# Side-chain changes in a minibinder against a DUF386 protein

## The starting design

The starting design is a 63-residue minibinder modelled against a DUF386 domain-containing protein from Paenibacillaceae. All structures and binding outcomes described here are computed, not measured.

Target sequence: MIFGDSSKLATREFEIVHPVLREALLRLERTDLKALAPGKYEWDGDRVFLLIQELETAPKTDKKLESHERYVDIQYLIDGEEVIGYARRSSDHIVCQDELESKDFALYEDPAVEMDLLLKPGMFAVFFPADLHRPGVSGIVPGKIKKAVVKISCDLL

Starting binder sequence: MRYQILEIEPLFENGQWYAIVSARDLETGEIFQALFPAEDVDNLTEEERQALEDAALARLNAQ

Predicted structure:
Amino acid sequence: MIFGDSSKLATREFEIVHPVLREALLRLERTDLKALAPGKYEWDGDRVFLLIQELETAPKTDKKLESHERYVDIQYLIDGEEVIGYARRSSDHIVCQDELESKDFALYEDPAVEMDLLLKPGMFAVFFPADLHRPGVSGIVPGKIKKAVVKISCDLL
Amino acid sequence: MRYQILEIEPLFENGQWYAIVSARDLETGEIFQALFPAEDVDNLTEEERQALEDAALARLNAQ
């Protein structure tokens, strides 16, 4: 899992990030994301694509931890405030729904330990297949958000 | 007339189900993919499918 801010992409620490991830983050920073309608936008066919979504945040109890196997997620906040839960995958996690083969997601029962990532506009989190994430959680004030998700095929990494 | 609906597919992302409505611009050949919150996309009724197609066309024609 990588947690960062797009205003800090010119730092030395970010230069060591995988080139495909770095290029995707730079492209997010340079794109007028607020102007894009909710949709799917291909950057490299089905290997790299952008999802633009508008949703309402909800209490943590209304959201599930999820994972993906075929794609890495870059979760990028365009507008509003979002909490994304994070857990490092372990053998103790209980799968409650497994659609990994057909739809590339699995859902998990609530774990004993979870970290909260508070995102402001321009902040992002990168989730690899071994990372569990709970998106769309409300912060102090529940509300409407706009976000980008870049899906990057694991074959490119 | 200008846009032809190609397909409607399910997507699960951010803890929510969406319909991806794909359409071709018949003047340019360009393909657009609009996202709408939608449950049970594999089992849409004729009315639900038409509503999604109409919403996608309305969004595309408003651009």
């Amino acid at each position: 899992m990588i947690f960062g801010d797009s205003s800090k992409l010119a730092t030395r620490e970010f230069e060591i990030v995988h080139p495909v991830l770095r290029e995707a983050l730079l492209r997010l920073e340079r794109t007028d994301l607020k102007a894009l309608a909710p949709g799917k936008y291909e950057w490299d066919g089905d290997r790299v694509f952008l999802l633009i979504q508008e949703l309402e945040t909800a209490p943590k109890t209304d959201k599930k931890l999820e994972s993906h196997e075929r794609y890495v997620d870059i979760q990028y906040l365009i507008d509003g405030e979002e909490v994304i839960g994070y857990a490092r995958r372990s053998s103790d996690h209980i799968v409650c729904q497994d659609e990994l083969e057909s739809k590339d997601f699995a859902l998990y029962e609530d774990p004993a330990v979870e970290m909260d990532l508070l995102l402001k506009p321009g902040m992002f989190a990168v989730f690899f297949p071994a990372d569990l994430h709970r998106p769309g959680v409300s912060g102090i004030v529940p509300g409407k958000i706009k976000k980008a998700v870049v899906k990057i095929s694991c074959d490119l990494l | 007339m200008r846009y032809q609906i190609l397909e409607i597919e399910p997507l699960f992302e951010n803890g929510q189900w969406y319909a991806i409505v794909s359409a071709r611009d018949l003047e340019t050949g360009e393909i657009f993919q609009a996202l709408f919150p939608a449950e049970d996309v594999d089992n849409l009724t004729e009315e639900e499918r038409q509503a999604l197609e109409d919403a996608a066309l309305a969004r595309l024609n408003a651009q």

The binder presents a hairpin, its first two strands joined by a turn at Asn14 and Gly15. Its Leu11 and Glu13 lie against the target's Leu51, Phe12 against the target's Phe105 and Leu107, and Trp17 against the target's Lys103 and Phe105. To one side, the binder's Gln33 and Leu35 form backbone hydrogen bonds with the target's Lys40 and Pro38. The binder's Asp42 makes a salt bridge with the target's Lys103.

Each variant is compared with its parent, the best design up to that point.

## The hairpin turn and the backbone edge

Following the changes Glu13 to Gln and Asn14 to Leu, the predicted complex is much less stable. Gln13 trades a salt bridge with the target's Lys151 for hydrogen bonds to that residue and Asp73. Leu14 still touches the target's Gln53 and Lys147 but cannot hydrogen-bond to them as Asn did. Leaving these polar groups unsatisfied is a plausible cost, although the two changes cannot be separated.

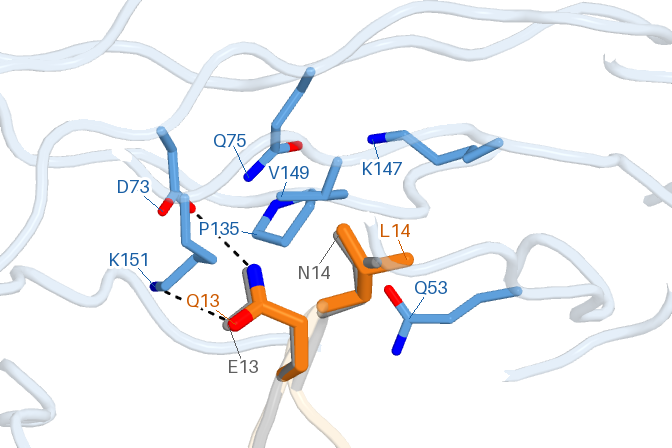
Glu13 to Gln and Asn14 to Leu, with old side chains in gray, new ones in orange and target residues, including Gln53, Lys147 and Lys151, in blue. Each close-up shows one of several predicted models, with close polar atoms joined by dashes; the text counts only contacts that most of the models share.

For Leu35 to Gly with Asp42 to Gln, the prediction is that binding falls sharply. Gly35 loses contact with the target's Gly39, and its backbone hydrogen bond moves from Pro38 to Lys40. Neutral Gln42 only grazes the target's Lys103. The binder's turn also loses its hold on the target's Lys147 and Glu66, suggesting a shift in pose that new contacts along the first strand do not offset.

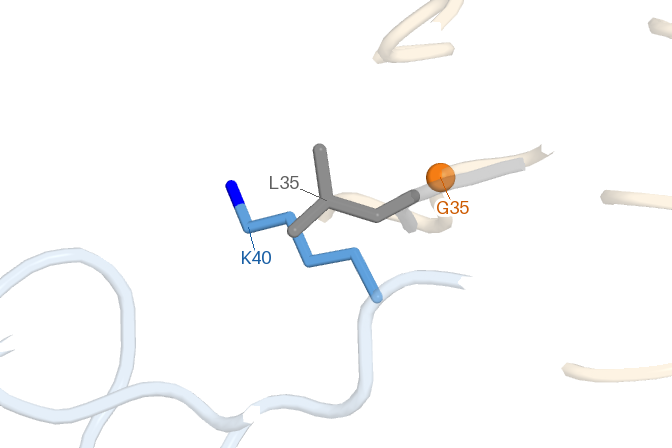
Leu35 to Gly near the target's Lys40, with the old binder laid onto the new pose.

With Asn14 to Ile and Leu35 to Ala, predicted binding deteriorates greatly relative to the parent. The binder cannot be placed reliably, so its new contacts are unknown. Ile lacks the amide that bonded to the target's Gln53 and Lys147, and Ala offers less surface than Leu, but either explanation is conjecture.

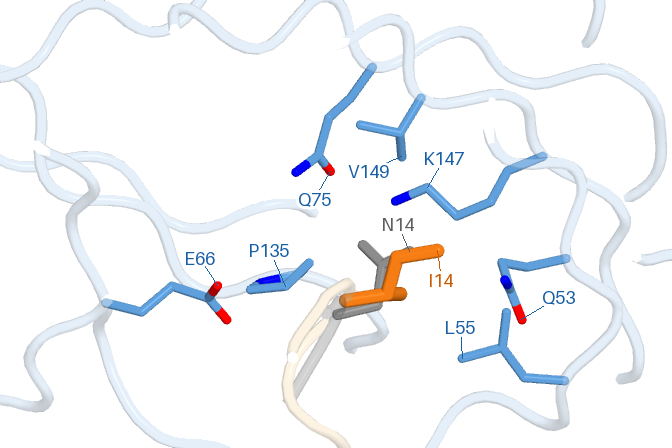
Asn14 to Ile, with the target's Gln53, Pro135 and Lys147 among the residues drawn.

In the variant combining Gln33 to Ser and Leu35 to Ile, the modelled association is far weaker than in the parent. Ser33 preserves the backbone pairing with the target's Lys40. Ile35 reaches the target's Lys40 and Leu51 but loses the backbone bond to Pro38, while the binder's Asn14 leaves the target's Pro135. Branching close to the backbone may seat this edge differently, and the added contacts evidently do not compensate.

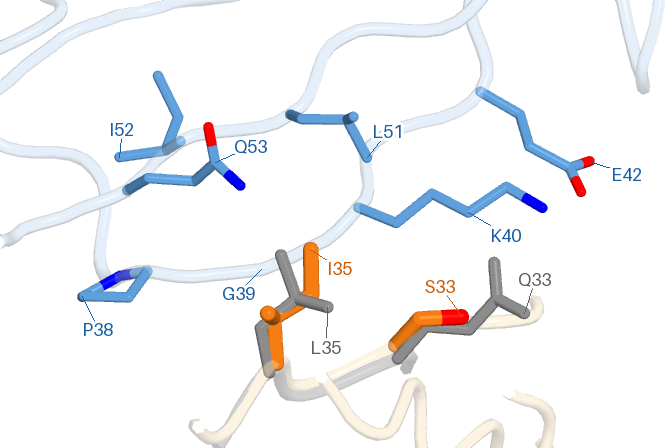
Gln33 to Ser and Leu35 to Ile beside the target's Pro38, Gly39, Lys40 and Leu51.

When Gln33 alone changes to Glu, affinity is expected to stay about the same. The backbone bond to the target's Lys40 persists, and the new carboxylate adds a salt bridge with that lysine. It also lies near the target's Glu42, so attraction and repulsion may cancel. The starting design remains the parent.

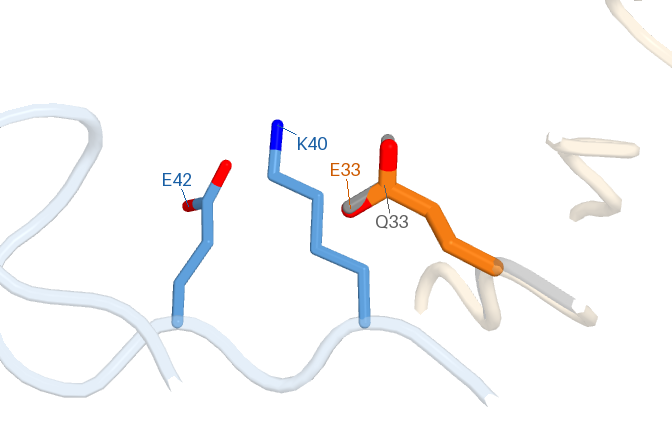
Gln33 to Glu with the target's Lys40 and Glu42.

## The first strand and its neighbours

Once Asn14 to Ser and Ala34 to Pro are introduced, the design is predicted to bind more tightly. Ser14 keeps the hydrogen bonds to the target's Gln53 and Lys147 with a smaller side chain, and the binder's Glu13 gains a backbone bond to Gln53. Pro34, like Ala, only brushes the target's Pro38 and Gly39, though its ring may stiffen the binder's loop. Either change could be responsible, and both are carried forward.

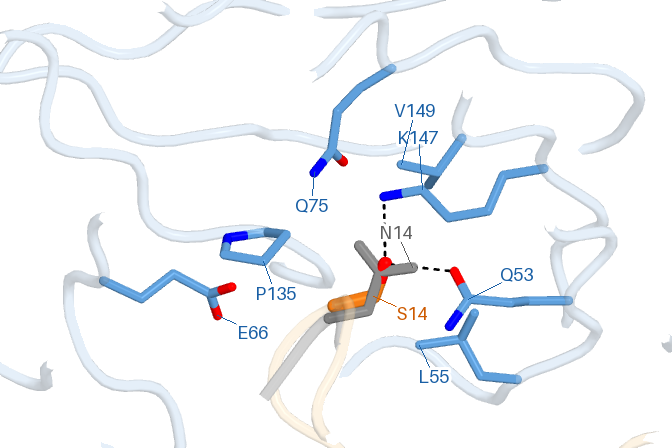
Asn14 to Ser among the target's Gln53, Pro135 and Lys147.

After Phe12 to Tyr and Glu13 to Leu, the computed complex is more stable. Tyr12 retains the contacts with the target's Phe105 and Leu107. Leu13 keeps those with the target's Leu51, Gln53 and Val149, giving up the salt bridge to Lys151 and the hydrogen bond to Gln75 but removing a negative charge from beside Glu66 and Asp73. A hydrocarbon side chain plausibly suits this partly nonpolar, partly acidic site. The binder's Ser14 also gains a backbone bond to the target's Lys63. The gain belongs to the pair, and this variant becomes the parent.

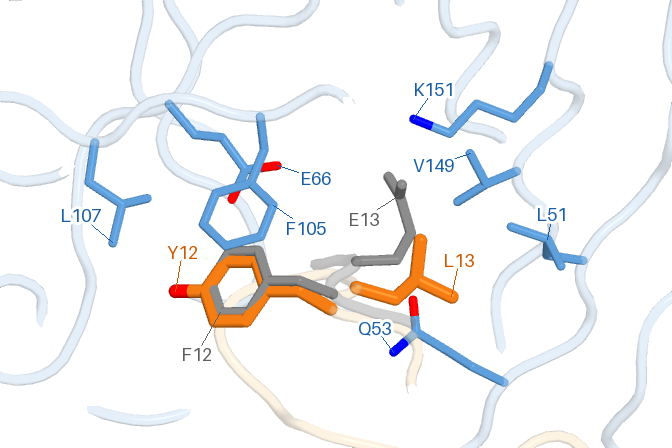
Phe12 to Tyr and Glu13 to Leu, with the target's Leu51, Phe105, Leu107 and Val149.

For Leu13 to Phe, predicted binding is down by a wide margin. The ring touches the same target residues, Leu51, Gln53 and Val149, but the backbone hydrogen bond to Gln53 disappears. Since this change comes alone, it shows that hydrophobicity is not enough here. The larger, rigid side chain probably holds the strand away from its partner.

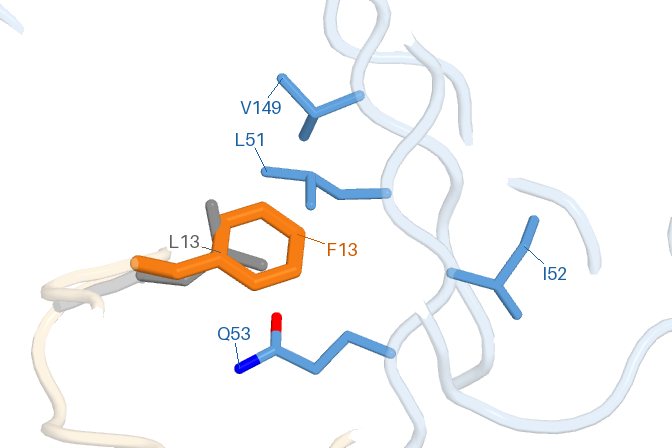
Leu13 to Phe against the target's Leu51, Gln53 and Val149.

## The contacts at Lys40 and Lys103 of the target

With Leu35 to Glu and Asp42 to Glu, modelled binding deteriorates severely. Glu35 keeps the contacts with the target's Pro38 and Gly39, and Glu42 keeps the salt bridge with its Lys103, so the contacts do not explain the loss. One possibility is the cost of partly burying a carboxylate where Leu sat.

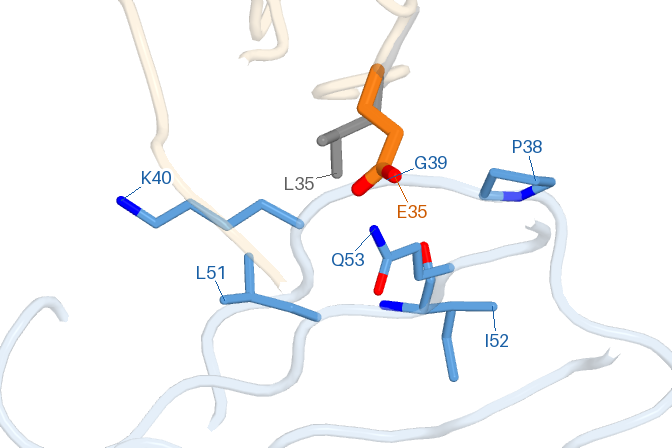
Leu35 to Glu near the target's Pro38, Gly39 and Leu51.

In the variant with Gln33 to Leu and Asp42 to Tyr, the predicted interaction is weaker than in the parent. Leu33 meets the target's Lys40 just as Gln did. Tyr42 rests against the target's Lys103 but cannot form a salt bridge, and the binder's Pro10 loses touch with that lysine. The loosened hold on Lys103 is the likelier cause, though it is not tested alone.

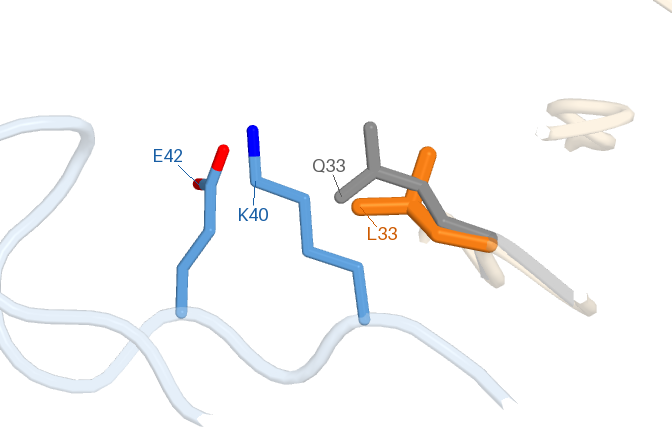
Gln33 to Leu beside the target's Lys40 and Glu42.

## Across the hairpin and out to the helix

When Tyr12 changes to Trp and Leu13 to Phe, affinity is expected to decrease. Phe13 again lacks the backbone bond to the target's Gln53, and the binder's Ser14 and Tyr18 lose their hydrogen bonds to that residue too. Trp12 keeps the contacts with the target's Phe105 and Leu107 and adds a hydrogen bond to Glu66. The loss is milder than with Phe13 alone, so Trp may partly compensate.

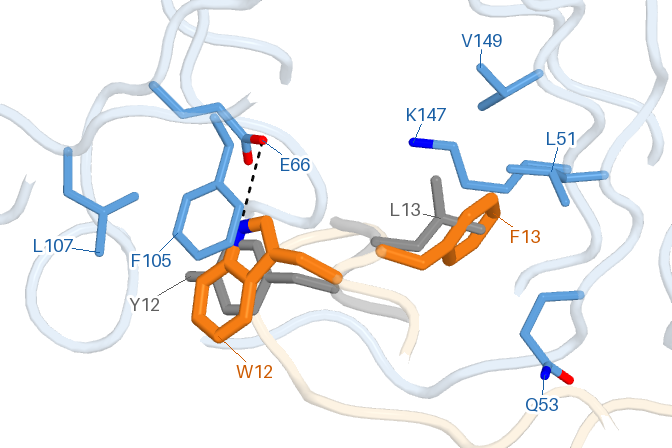
Tyr12 to Trp and Leu13 to Phe, with the target's Gln53, Glu66, Phe105 and Leu107.

Once Tyr18 becomes Ile, the design is predicted to bind about as tightly as before. Ile18 gives up hydrogen bonds to the target's Gln53 and the backbone of Glu54. The binder's Gln16 now bonds to Gln53, and its Tyr12 and Ser14 reach the target's Glu66 and Leu55 respectively, which may balance the loss. The ring appears dispensable, but the parent is retained.

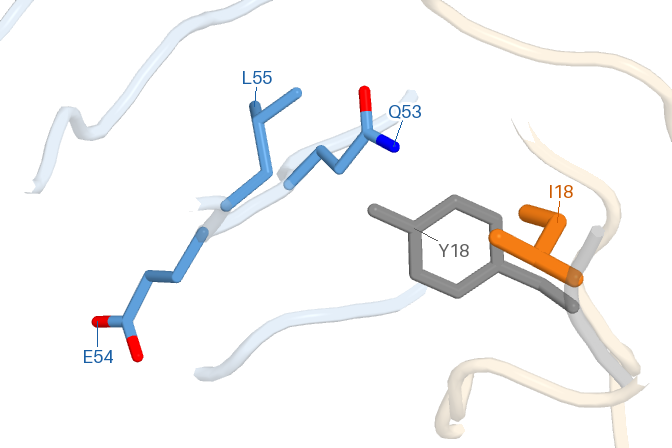
Tyr18 to Ile near the target's Gln53, Glu54 and Leu55.

Following Leu11 to Met and Tyr12 to Ile, the modelled complex is less stable. Met11 still lies against the target's Leu51, whereas Ile12 touches the target's Phe105 but no longer Leu107. An aromatic ring seems better able to span both residues, although Met may contribute to the loss.

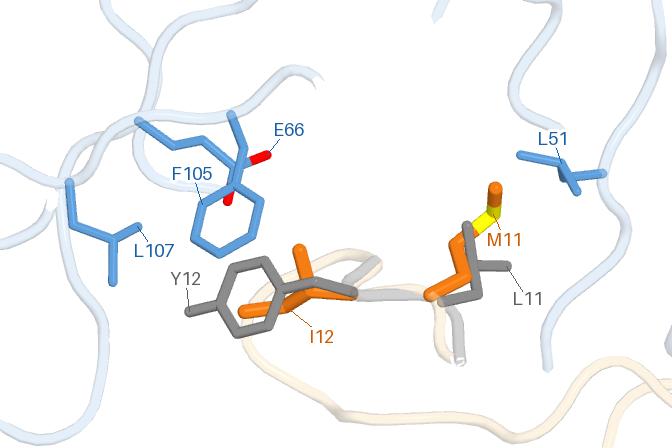
Leu11 to Met and Tyr12 to Ile, with the target's Leu51, Phe105 and Leu107.

For Ser14 to Tyr with Asp42 to Ala, computed binding drops steeply. Tyr14 spreads over the target's Gln75, Pro135 and Val149 but loses the hydrogen bonds to Gln53, Lys147 and Lys63. Ala42 makes no lasting contact, and the binder's Pro10 also leaves the target's Lys103. Polar anchors vanish at both sites, and either could account for the result.

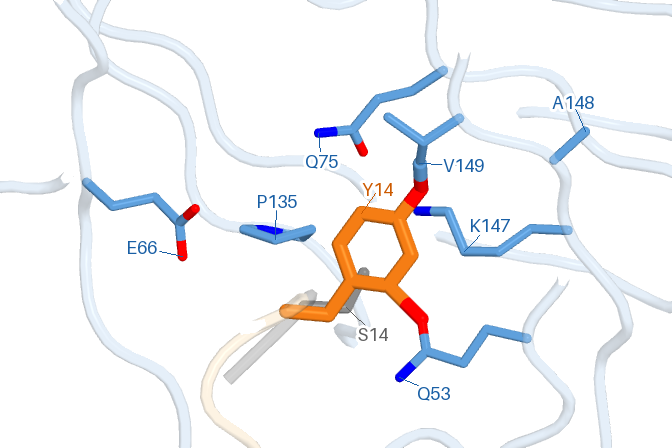
Ser14 to Tyr among the target's Gln53, Gln75, Pro135 and Lys147.

With Gly15 to Glu, predicted binding deteriorates markedly. Gly scarcely touched the target, while Glu15 meets its Lys63 and Lys64 and hydrogen-bonds to the Lys64 backbone. However, the binder's Ser14 loses its bonds to the target's Lys63 and Lys147, and its Pro10 parts from the target's Lys103. Gly permits backbone angles that other residues resist, so a side chain here probably distorts or displaces the turn.

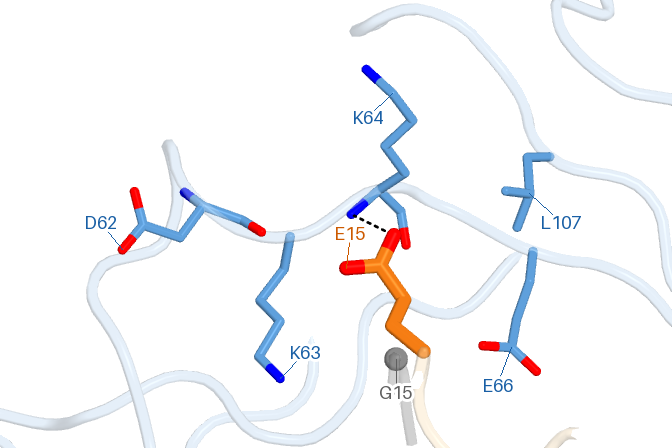
Gly15 to Glu near the target's Lys63, Lys64 and Glu66.

In the Glu46 to Asp variant, the predicted association is about as strong as in the parent. This position lies in the binder's helix, and neither side chain makes a persistent contact with the target. A conservative change away from the interface would be expected to matter little, and it is not kept.

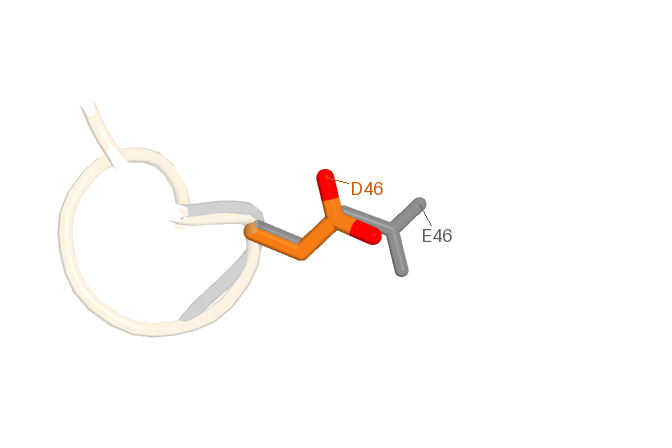
Glu46 to Asp, with no target residue close enough to be drawn.

When Tyr18 changes to Asp, affinity is expected to increase. Asp18 keeps the hydrogen bond to the target's Gln53 and loses the one to the Glu54 backbone. Elsewhere the binder's Ser14 reaches the target's Leu55, Gly15 forms a backbone bond to the target's Lys63, and Leu35 touches Gln53. Since Ile was merely neutral here, the gain probably comes from combining smaller size with hydrogen bonding. The change is kept.

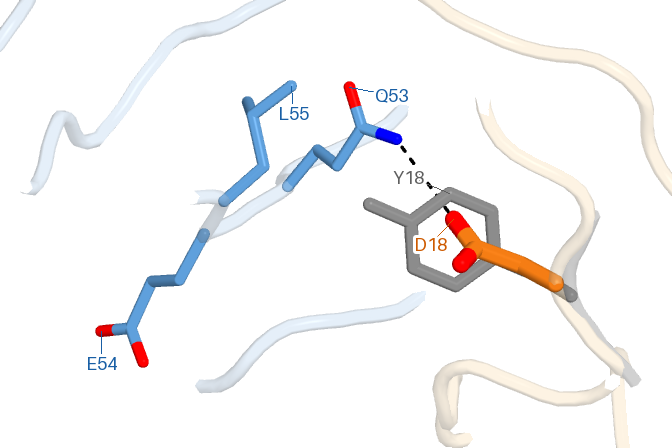
Tyr18 to Asp with the target's Gln53, Glu54 and Leu55.

## The resulting interface

The Asp18 variant is the best design overall, with a confidently modelled interface and far stronger predicted binding than the starting design. It carries Phe12 to Tyr, Glu13 to Leu, Asn14 to Ser, Tyr18 to Asp and Ala34 to Pro.

Final binder sequence: MRYQILEIEPLYLSGQWDAIVSARDLETGEIFQPLFPAEDVDNLTEEERQALEDAALARLNAQ

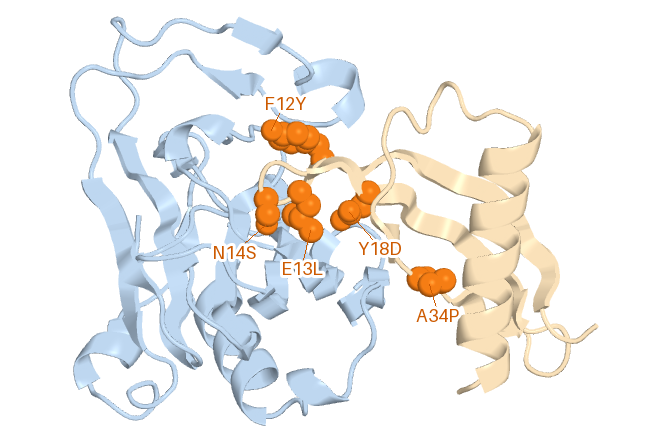
The final complex, with the target in pale blue, the binder in pale orange and side chains that differ from the start as orange spheres.

## What the target wants from a binder

The predictions favor a closely seated hairpin centred on the target's Gln53. On the binder, they prefer an aromatic residue at 12 to span the target's Phe105 and Leu107, Leu at 13 against its Leu51 and Val149, a small hydrogen-bonding residue at 14 for its Gln53 and Lys147, and Gly at 15. A short polar side chain, Asp, does best at 18. The binder's Pro10, Leu11, Trp17 and Arg59 supply supporting contacts whose individual worth is untested.

On the flanks, the predictions favor keeping the binder's Leu35 along the target's Pro38 and Gly39, and its Asp42 paired with the target's Lys103, though neither was changed alone. Binder position 33 pairs through its backbone and accepts Gln or Glu about equally.

The clearest things to avoid are Phe at 13 and Glu in place of Gly15, with bulky or nonpolar residues at 14 also suspect. Against this target, extra contacts bring no predicted benefit when they cost the hydrogen bonds that seat the hairpin.